Engineer: A histidine, one of a pair, sits among arginines and aromatic rings at this site on the RNA 2',3'-cyclic phosphodiesterase from Algiphilus sp. The binder is a nanobody, numbered sequentially along its chain.

Target: MRRPLRAAQSSAAGHDERLFFALWPDAPLRDALCRYQRHPDAGGRPIANCQLHLTLAFAGRVSPAQGQGLRDAAATVTESRFFLSLDWLDHFRATRVQWLGPRRPPDALLRLAAVLRGHCRAAGIAQPEANFQPHVTLQRQIRRPLRGAVAPALGWWVDHFVLVESGAQGRAGDYRVVSRWPLR

Starting nanobody: QVQLQESGGGLVQAGGSLRLSCAASGTISSFDGYGWYRQAPGKEREFVATIDSDGDTDYADSVKGRFTISRDNAKNTVYLQMNSLKPEDTAVYYCAVERFYGGSGSGISTYWGQGTQVTVSS

Analyst: All the structures and outcomes here are computed, and none is measured. In the starting model, CDR2 meets the target's Arg93 to Arg96 stretch, while CDR3 reaches toward the target's His53 and His135.

Engineer: With that as the reference, is F100L with Y101D expected to increase affinity?

Analyst: No, a decrease is expected. In CDR3, Phe100 lies against the target's Thr95, Val97 and Arg140, and Tyr101 against its Phe58 and Pro128. Removing both rings probably costs nonpolar contact, and the variant cannot be placed reliably.

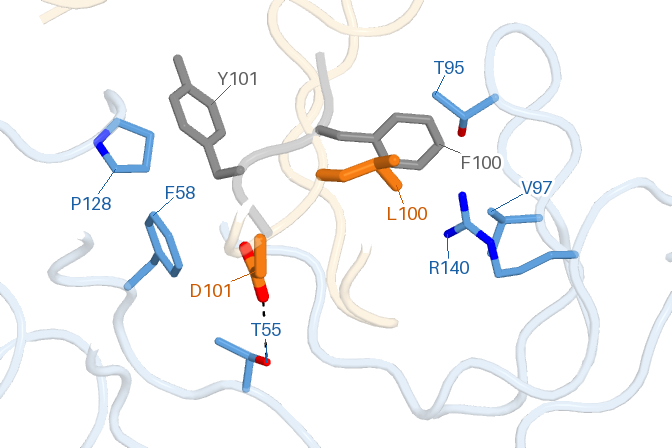
F100L and Y101D near the target's Thr95, Val97, Phe58 and Pro128, with old side chains gray, new ones orange and target residues blue. Each close-up shows one of several predicted models, with close polar atoms joined by dashes; the text counts only contacts that most of the models share.

Engineer: Does the T50P variant hold on more tightly?

Analyst: Seemingly not; its predicted grip loosens. Thr50 in CDR2 rests against the target's Arg93 and Ala94. Proline may distort the supporting strand, and the docking becomes uncertain.

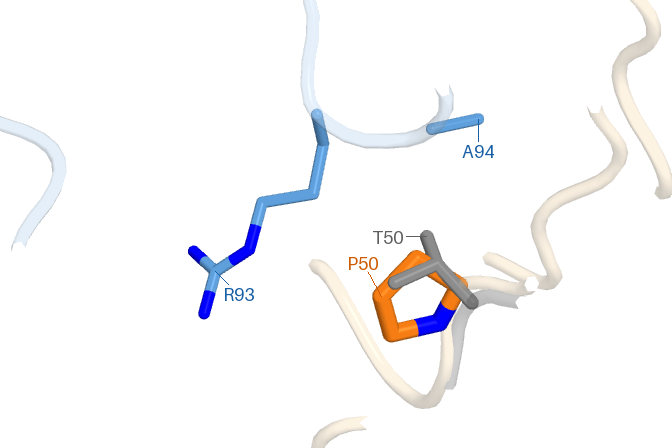
T50P laid onto the reference pose, beside the target's Arg93 and Ala94.

Engineer: Is S104E worth pursuing for binding?

Analyst: Yes, it is predicted to bind better and becomes the reference. Ser104 in CDR3 hydrogen-bonds to the target's Gln51. Glutamate contacts the target's Gln51 and Ile47 and forms a salt bridge with Arg45, suggesting that a longer, acidic side chain suits this basic area.

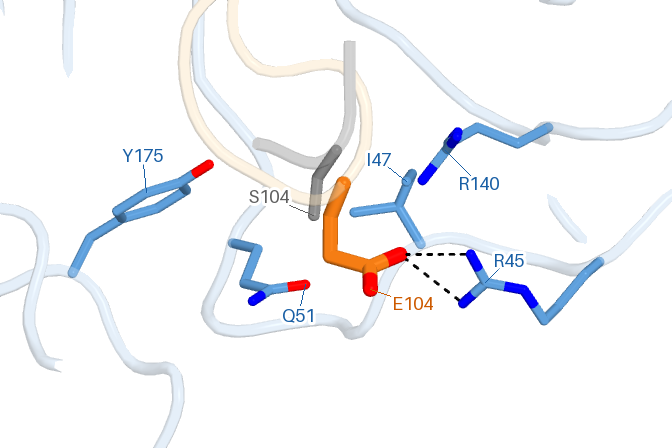
S104E among the target's Arg45, Ile47, Gln51 and Arg140.

Engineer: Tell me if D52S compromises binding.

Analyst: It doesn't; it strengthens predicted binding and is kept. CDR2's Asp52 has a salt bridge to the target's Arg96, whereas serine only grazes that residue and Ala94. However, the binder's Glu98 gains a hydrogen bond to the target's Arg93 backbone. Perhaps the loop settles better without one of its several acids.

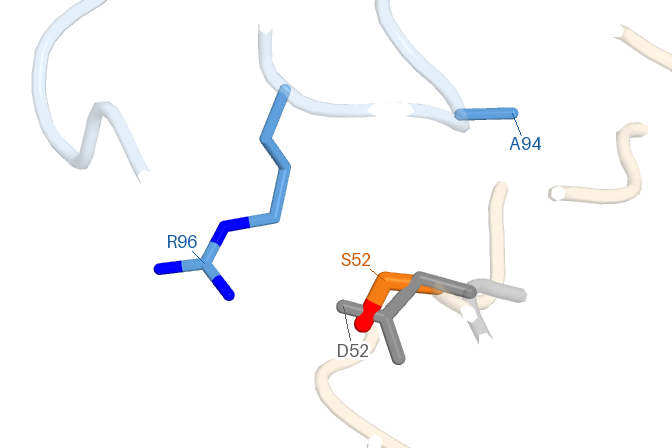
D52S beside the target's Ala94 and Arg96.

Engineer: What's the effect of T110D?

Analyst: Negative, and strongly so in the prediction. Thr110 in CDR3 just brushes the target's Ala130, and with aspartate no dependable pose emerges. Repulsion from the target's Glu129 is possible, but the contacts don't establish it.

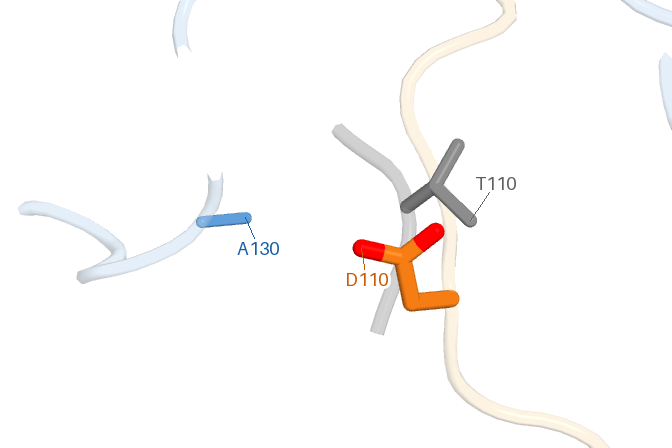
T110D near the target's Ala130.

Engineer: Should E98A with F100Y be considered a gain-of-binding variant?

Analyst: No, it is predicted to lose binding heavily, with no trustworthy pose. CDR3's Glu98 hydrogen-bonds to the target's backbone from Arg93 to Thr95 and to the Thr95 side chain, while Phe100 makes only light contact in this reference. Alanine cannot make those bonds, so it is the likelier cause, though the pair isn't separated.

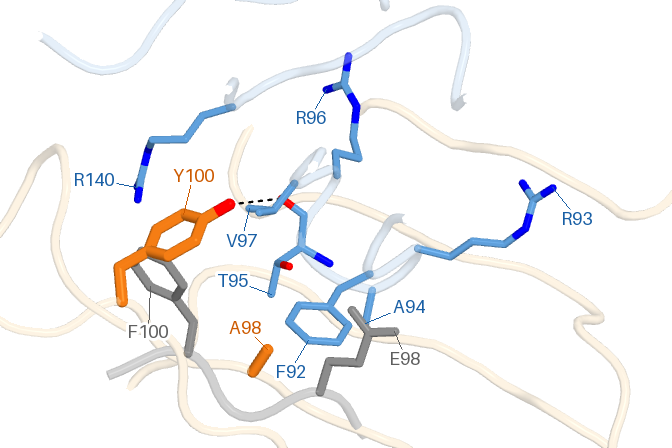
E98A and F100Y by the target's Phe92 to Val97 stretch and Arg140.

Engineer: Is D54G with S109Q expected to raise affinity?

Analyst: No, a large decrease is expected. CDR2's position 54 loses a faint contact with the target's Arg96, while Gln109 in CDR3 meets the target's Pro128 and Ala130 more fully than serine does. These contacts don't explain the drop.

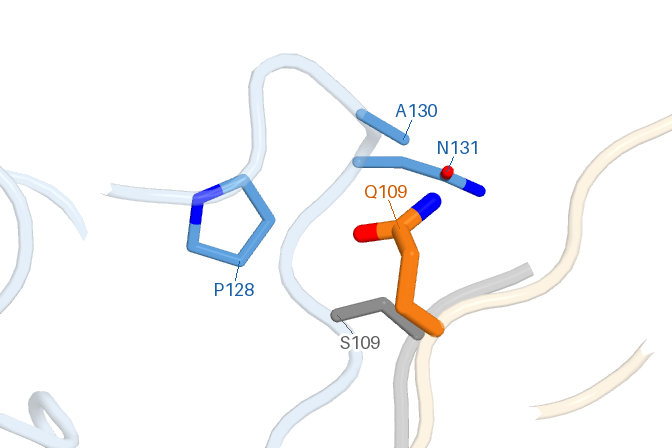
S109Q by the target's Pro128, Ala130 and Asn131.

Engineer: Does S53G with G107A hold on more tightly?

Analyst: Seemingly yes, in the model, and both are carried forward. CDR2's position 53 makes no lasting target contact either way. In CDR3, alanine adds a methyl against the target's Phe58 where glycine makes no stable contact, and Glu104 now meets the target's Arg140. The methyl plausibly helps, but neither substitution is isolated.

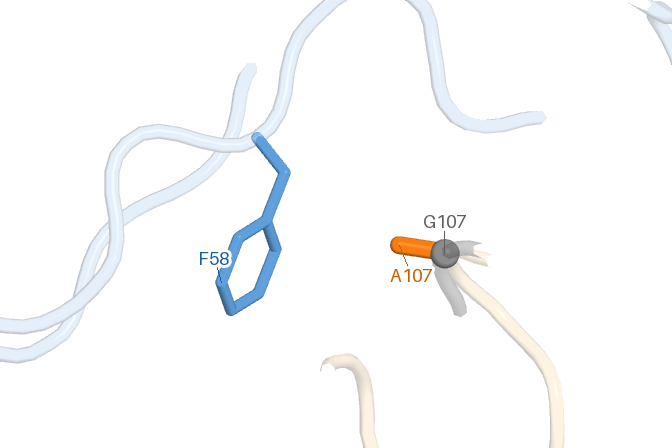
G107A beside the target's Phe58.

Engineer: Is F100P worth pursuing?

Analyst: No, it is predicted to bind far worse. Phe100 leans on the target's Thr95 and Arg140, and the proline variant has no convincing placement. Its rigid backbone may disrupt CDR3 close to Glu98.

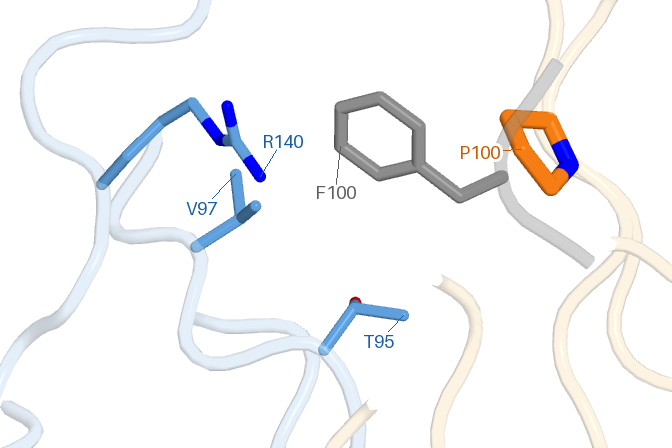
F100P laid onto the reference pose, near the target's Thr95, Val97 and Arg140.

Engineer: Tell me whether T50I compromises binding.

Analyst: Yes, predicted binding is badly compromised. Isoleucine touches the target's Arg93 and Ala94 just as threonine does, so the contacts leave this unexplained. Given the proline result, threonine's small size and hydroxyl may both matter.

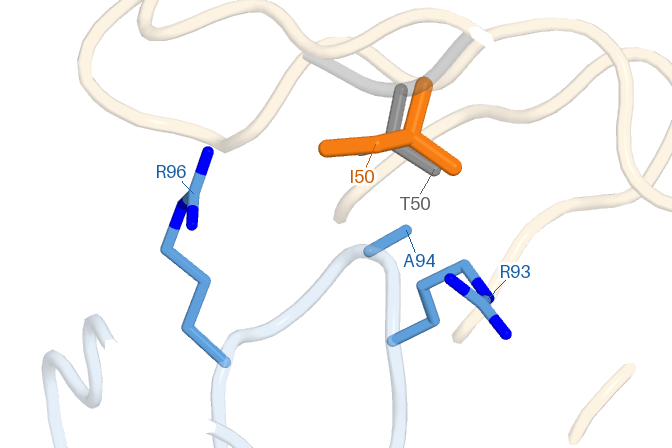
T50I by the target's Arg93, Ala94 and Arg96.

Engineer: What's the effect of F31R with F100R?

Analyst: Positive, by prediction, making this the reference. CDR1's position 31 gives up a slight contact with the target's Thr95. Arg100 keeps the contact with Thr95 but drops the one with Arg140, and the binder's Tyr111 comes against the target's Ala130. No new salt bridge appears, and the cause is unclear.

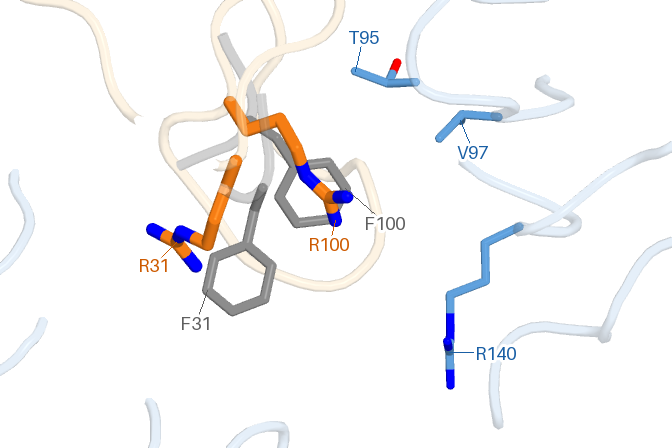
F100R and F31R near the target's Thr95, Val97 and Arg140.

Engineer: Does G102A count as a gain-of-binding variant?

Analyst: No, it loses binding in the model. Alanine presses on the target's Phe58, which glycine only skims, but the binder's Arg100 loses the target's Thr95. This part of CDR3 may need glycine's flexibility.

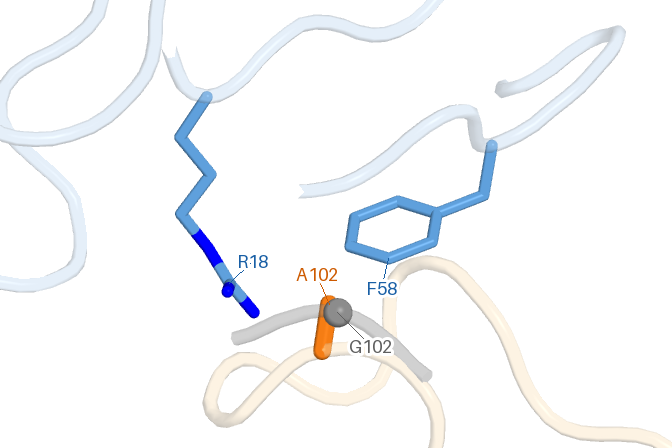
G102A near the target's Arg18 and Phe58.

Engineer: Is I108Y expected to increase affinity?

Analyst: No, a decrease is expected. CDR3's Ile108 fits against the target's Phe92 and Val97, and tyrosine also reaches Thr95 and His135. Although other contacts form too, the binder's Arg100 and Tyr101 lose the target's Thr95 and Pro128, respectively. The larger ring probably displaces the loop.

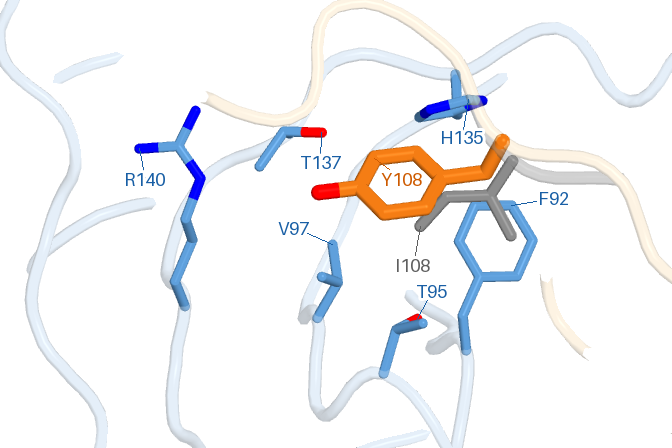
I108Y among the target's Phe92, Thr95, Val97 and His135.

Engineer: Does Y101A with Y111S grip more tightly?

Analyst: Seemingly not; its modelled hold weakens. Ala101 retains the target's Phe58 but loses Pro128, and Ser111 scarcely reaches the target's Ala130. The binder's Ser109 picks up Pro128, apparently too little to replace two CDR3 rings.

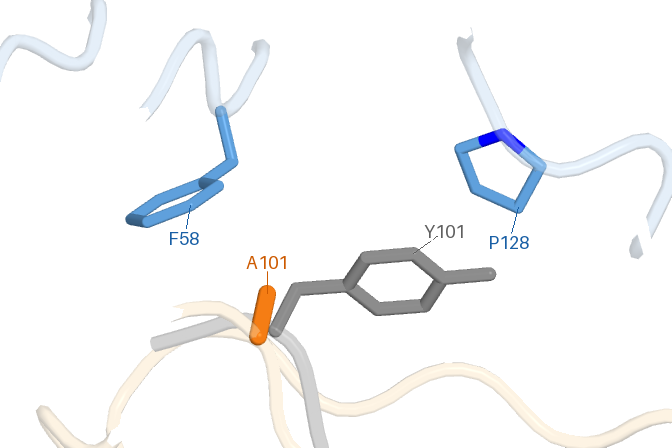
Y101A beside the target's Phe58 and Pro128.

Engineer: Is E98S with Y101F worth pursuing?

Analyst: No, it is predicted to bind much worse, and its placement is unreliable. Phenylalanine keeps a ring for the target's Phe58 and Pro128, but serine is probably too short for Glu98's hydrogen bonds to the target's Arg93 to Thr95. That again implicates position 98 without isolating it.

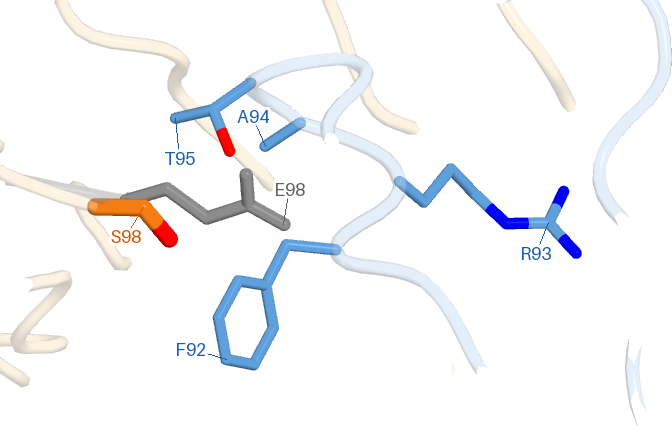
E98S by the target's Phe92, Arg93, Ala94 and Thr95.

Engineer: Tell me if S52D with G102S compromises binding.

Analyst: Yes, severely in the prediction, and the pose shifts. Position 52 goes from brushing the target's Ala94 to a salt bridge with Arg140, while the binder's Glu104 loses the bridge it has to that arginine in the reference. Ser102 drifts off the target's Phe58. Either substitution could be responsible, since aspartate at 52 and a side chain at 102 each fare worse separately.

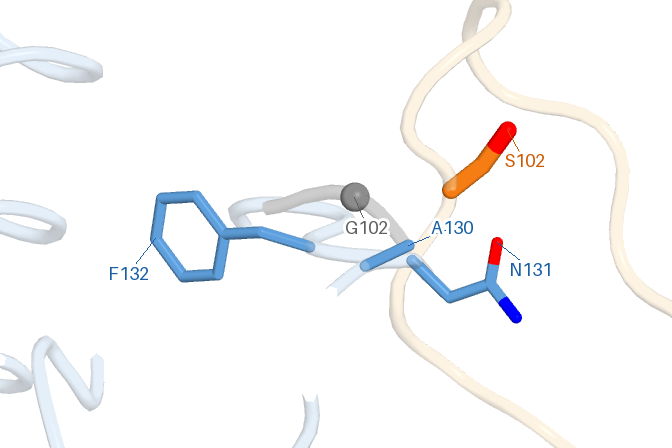
G102S near the target's Ala130, Asn131 and Phe132, with the old binder laid onto the new pose.

Engineer: And the effect of R100I?

Analyst: Neutral, as computed, so arginine stays. Both side chains lie against the target's Thr95, which suggests that the charge is dispensable.

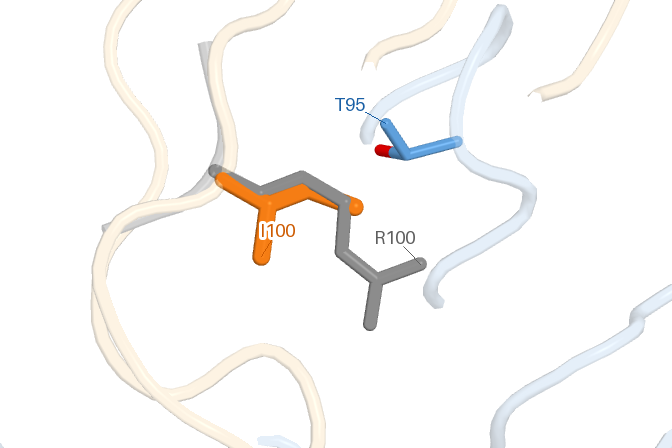
R100I beside the target's Thr95.

Engineer: Which design is best overall?

Analyst: The one carrying F31R, D52S, S53G, F100R, S104E and G107A. It is predicted to bind far better than the start, with a confidently modelled interface.

Final nanobody: QVQLQESGGGLVQAGGSLRLSCAASGTISSRDGYGWYRQAPGKEREFVATISGDGDTDYADSVKGRFTISRDNAKNTVYLQMNSLKPEDTAVYYCAVERRYGGEGSAISTYWGQGTQVTVSS

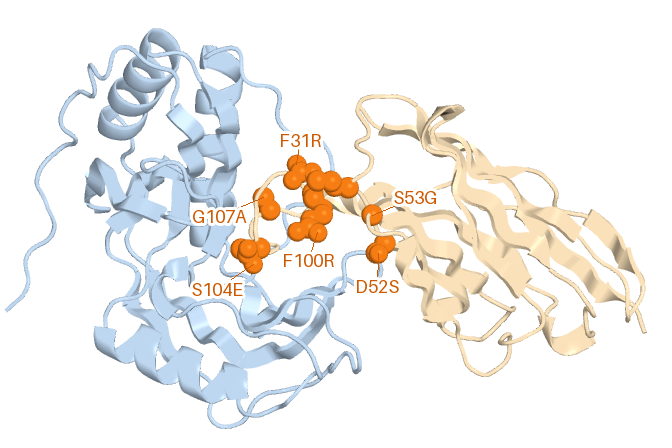
The final complex, with the target pale blue, the binder pale orange and side chains that differ from the start as orange spheres.

Engineer: What does this target want from a binder?

Analyst: The predictions favor Glu98 bonding to the target's Arg93 to Thr95 backbone, with a small threonine at 50 alongside. Acids at binder positions 56, 58 and 104 pair with the target's Arg96, Arg93 and Arg140, respectively, while 52 does better as serine. The backbones of the binder's Gly105 and Ser106 bond to the target's His135, Thr137 and Thr55.

For nonpolar contact, they favor Ile108 against the target's Phe92 and Val97, and probably a ring at 101 and alanine at 107 against its Phe58. Position 100 accepts arginine or isoleucine, and 102 is best left as glycine. They disfavor proline at 50 or 100, isoleucine at 50, tyrosine at 108, aspartate at 110 and, probably, shortening Glu98. Extra contacts seem to help only when the rest of CDR3 stays seated.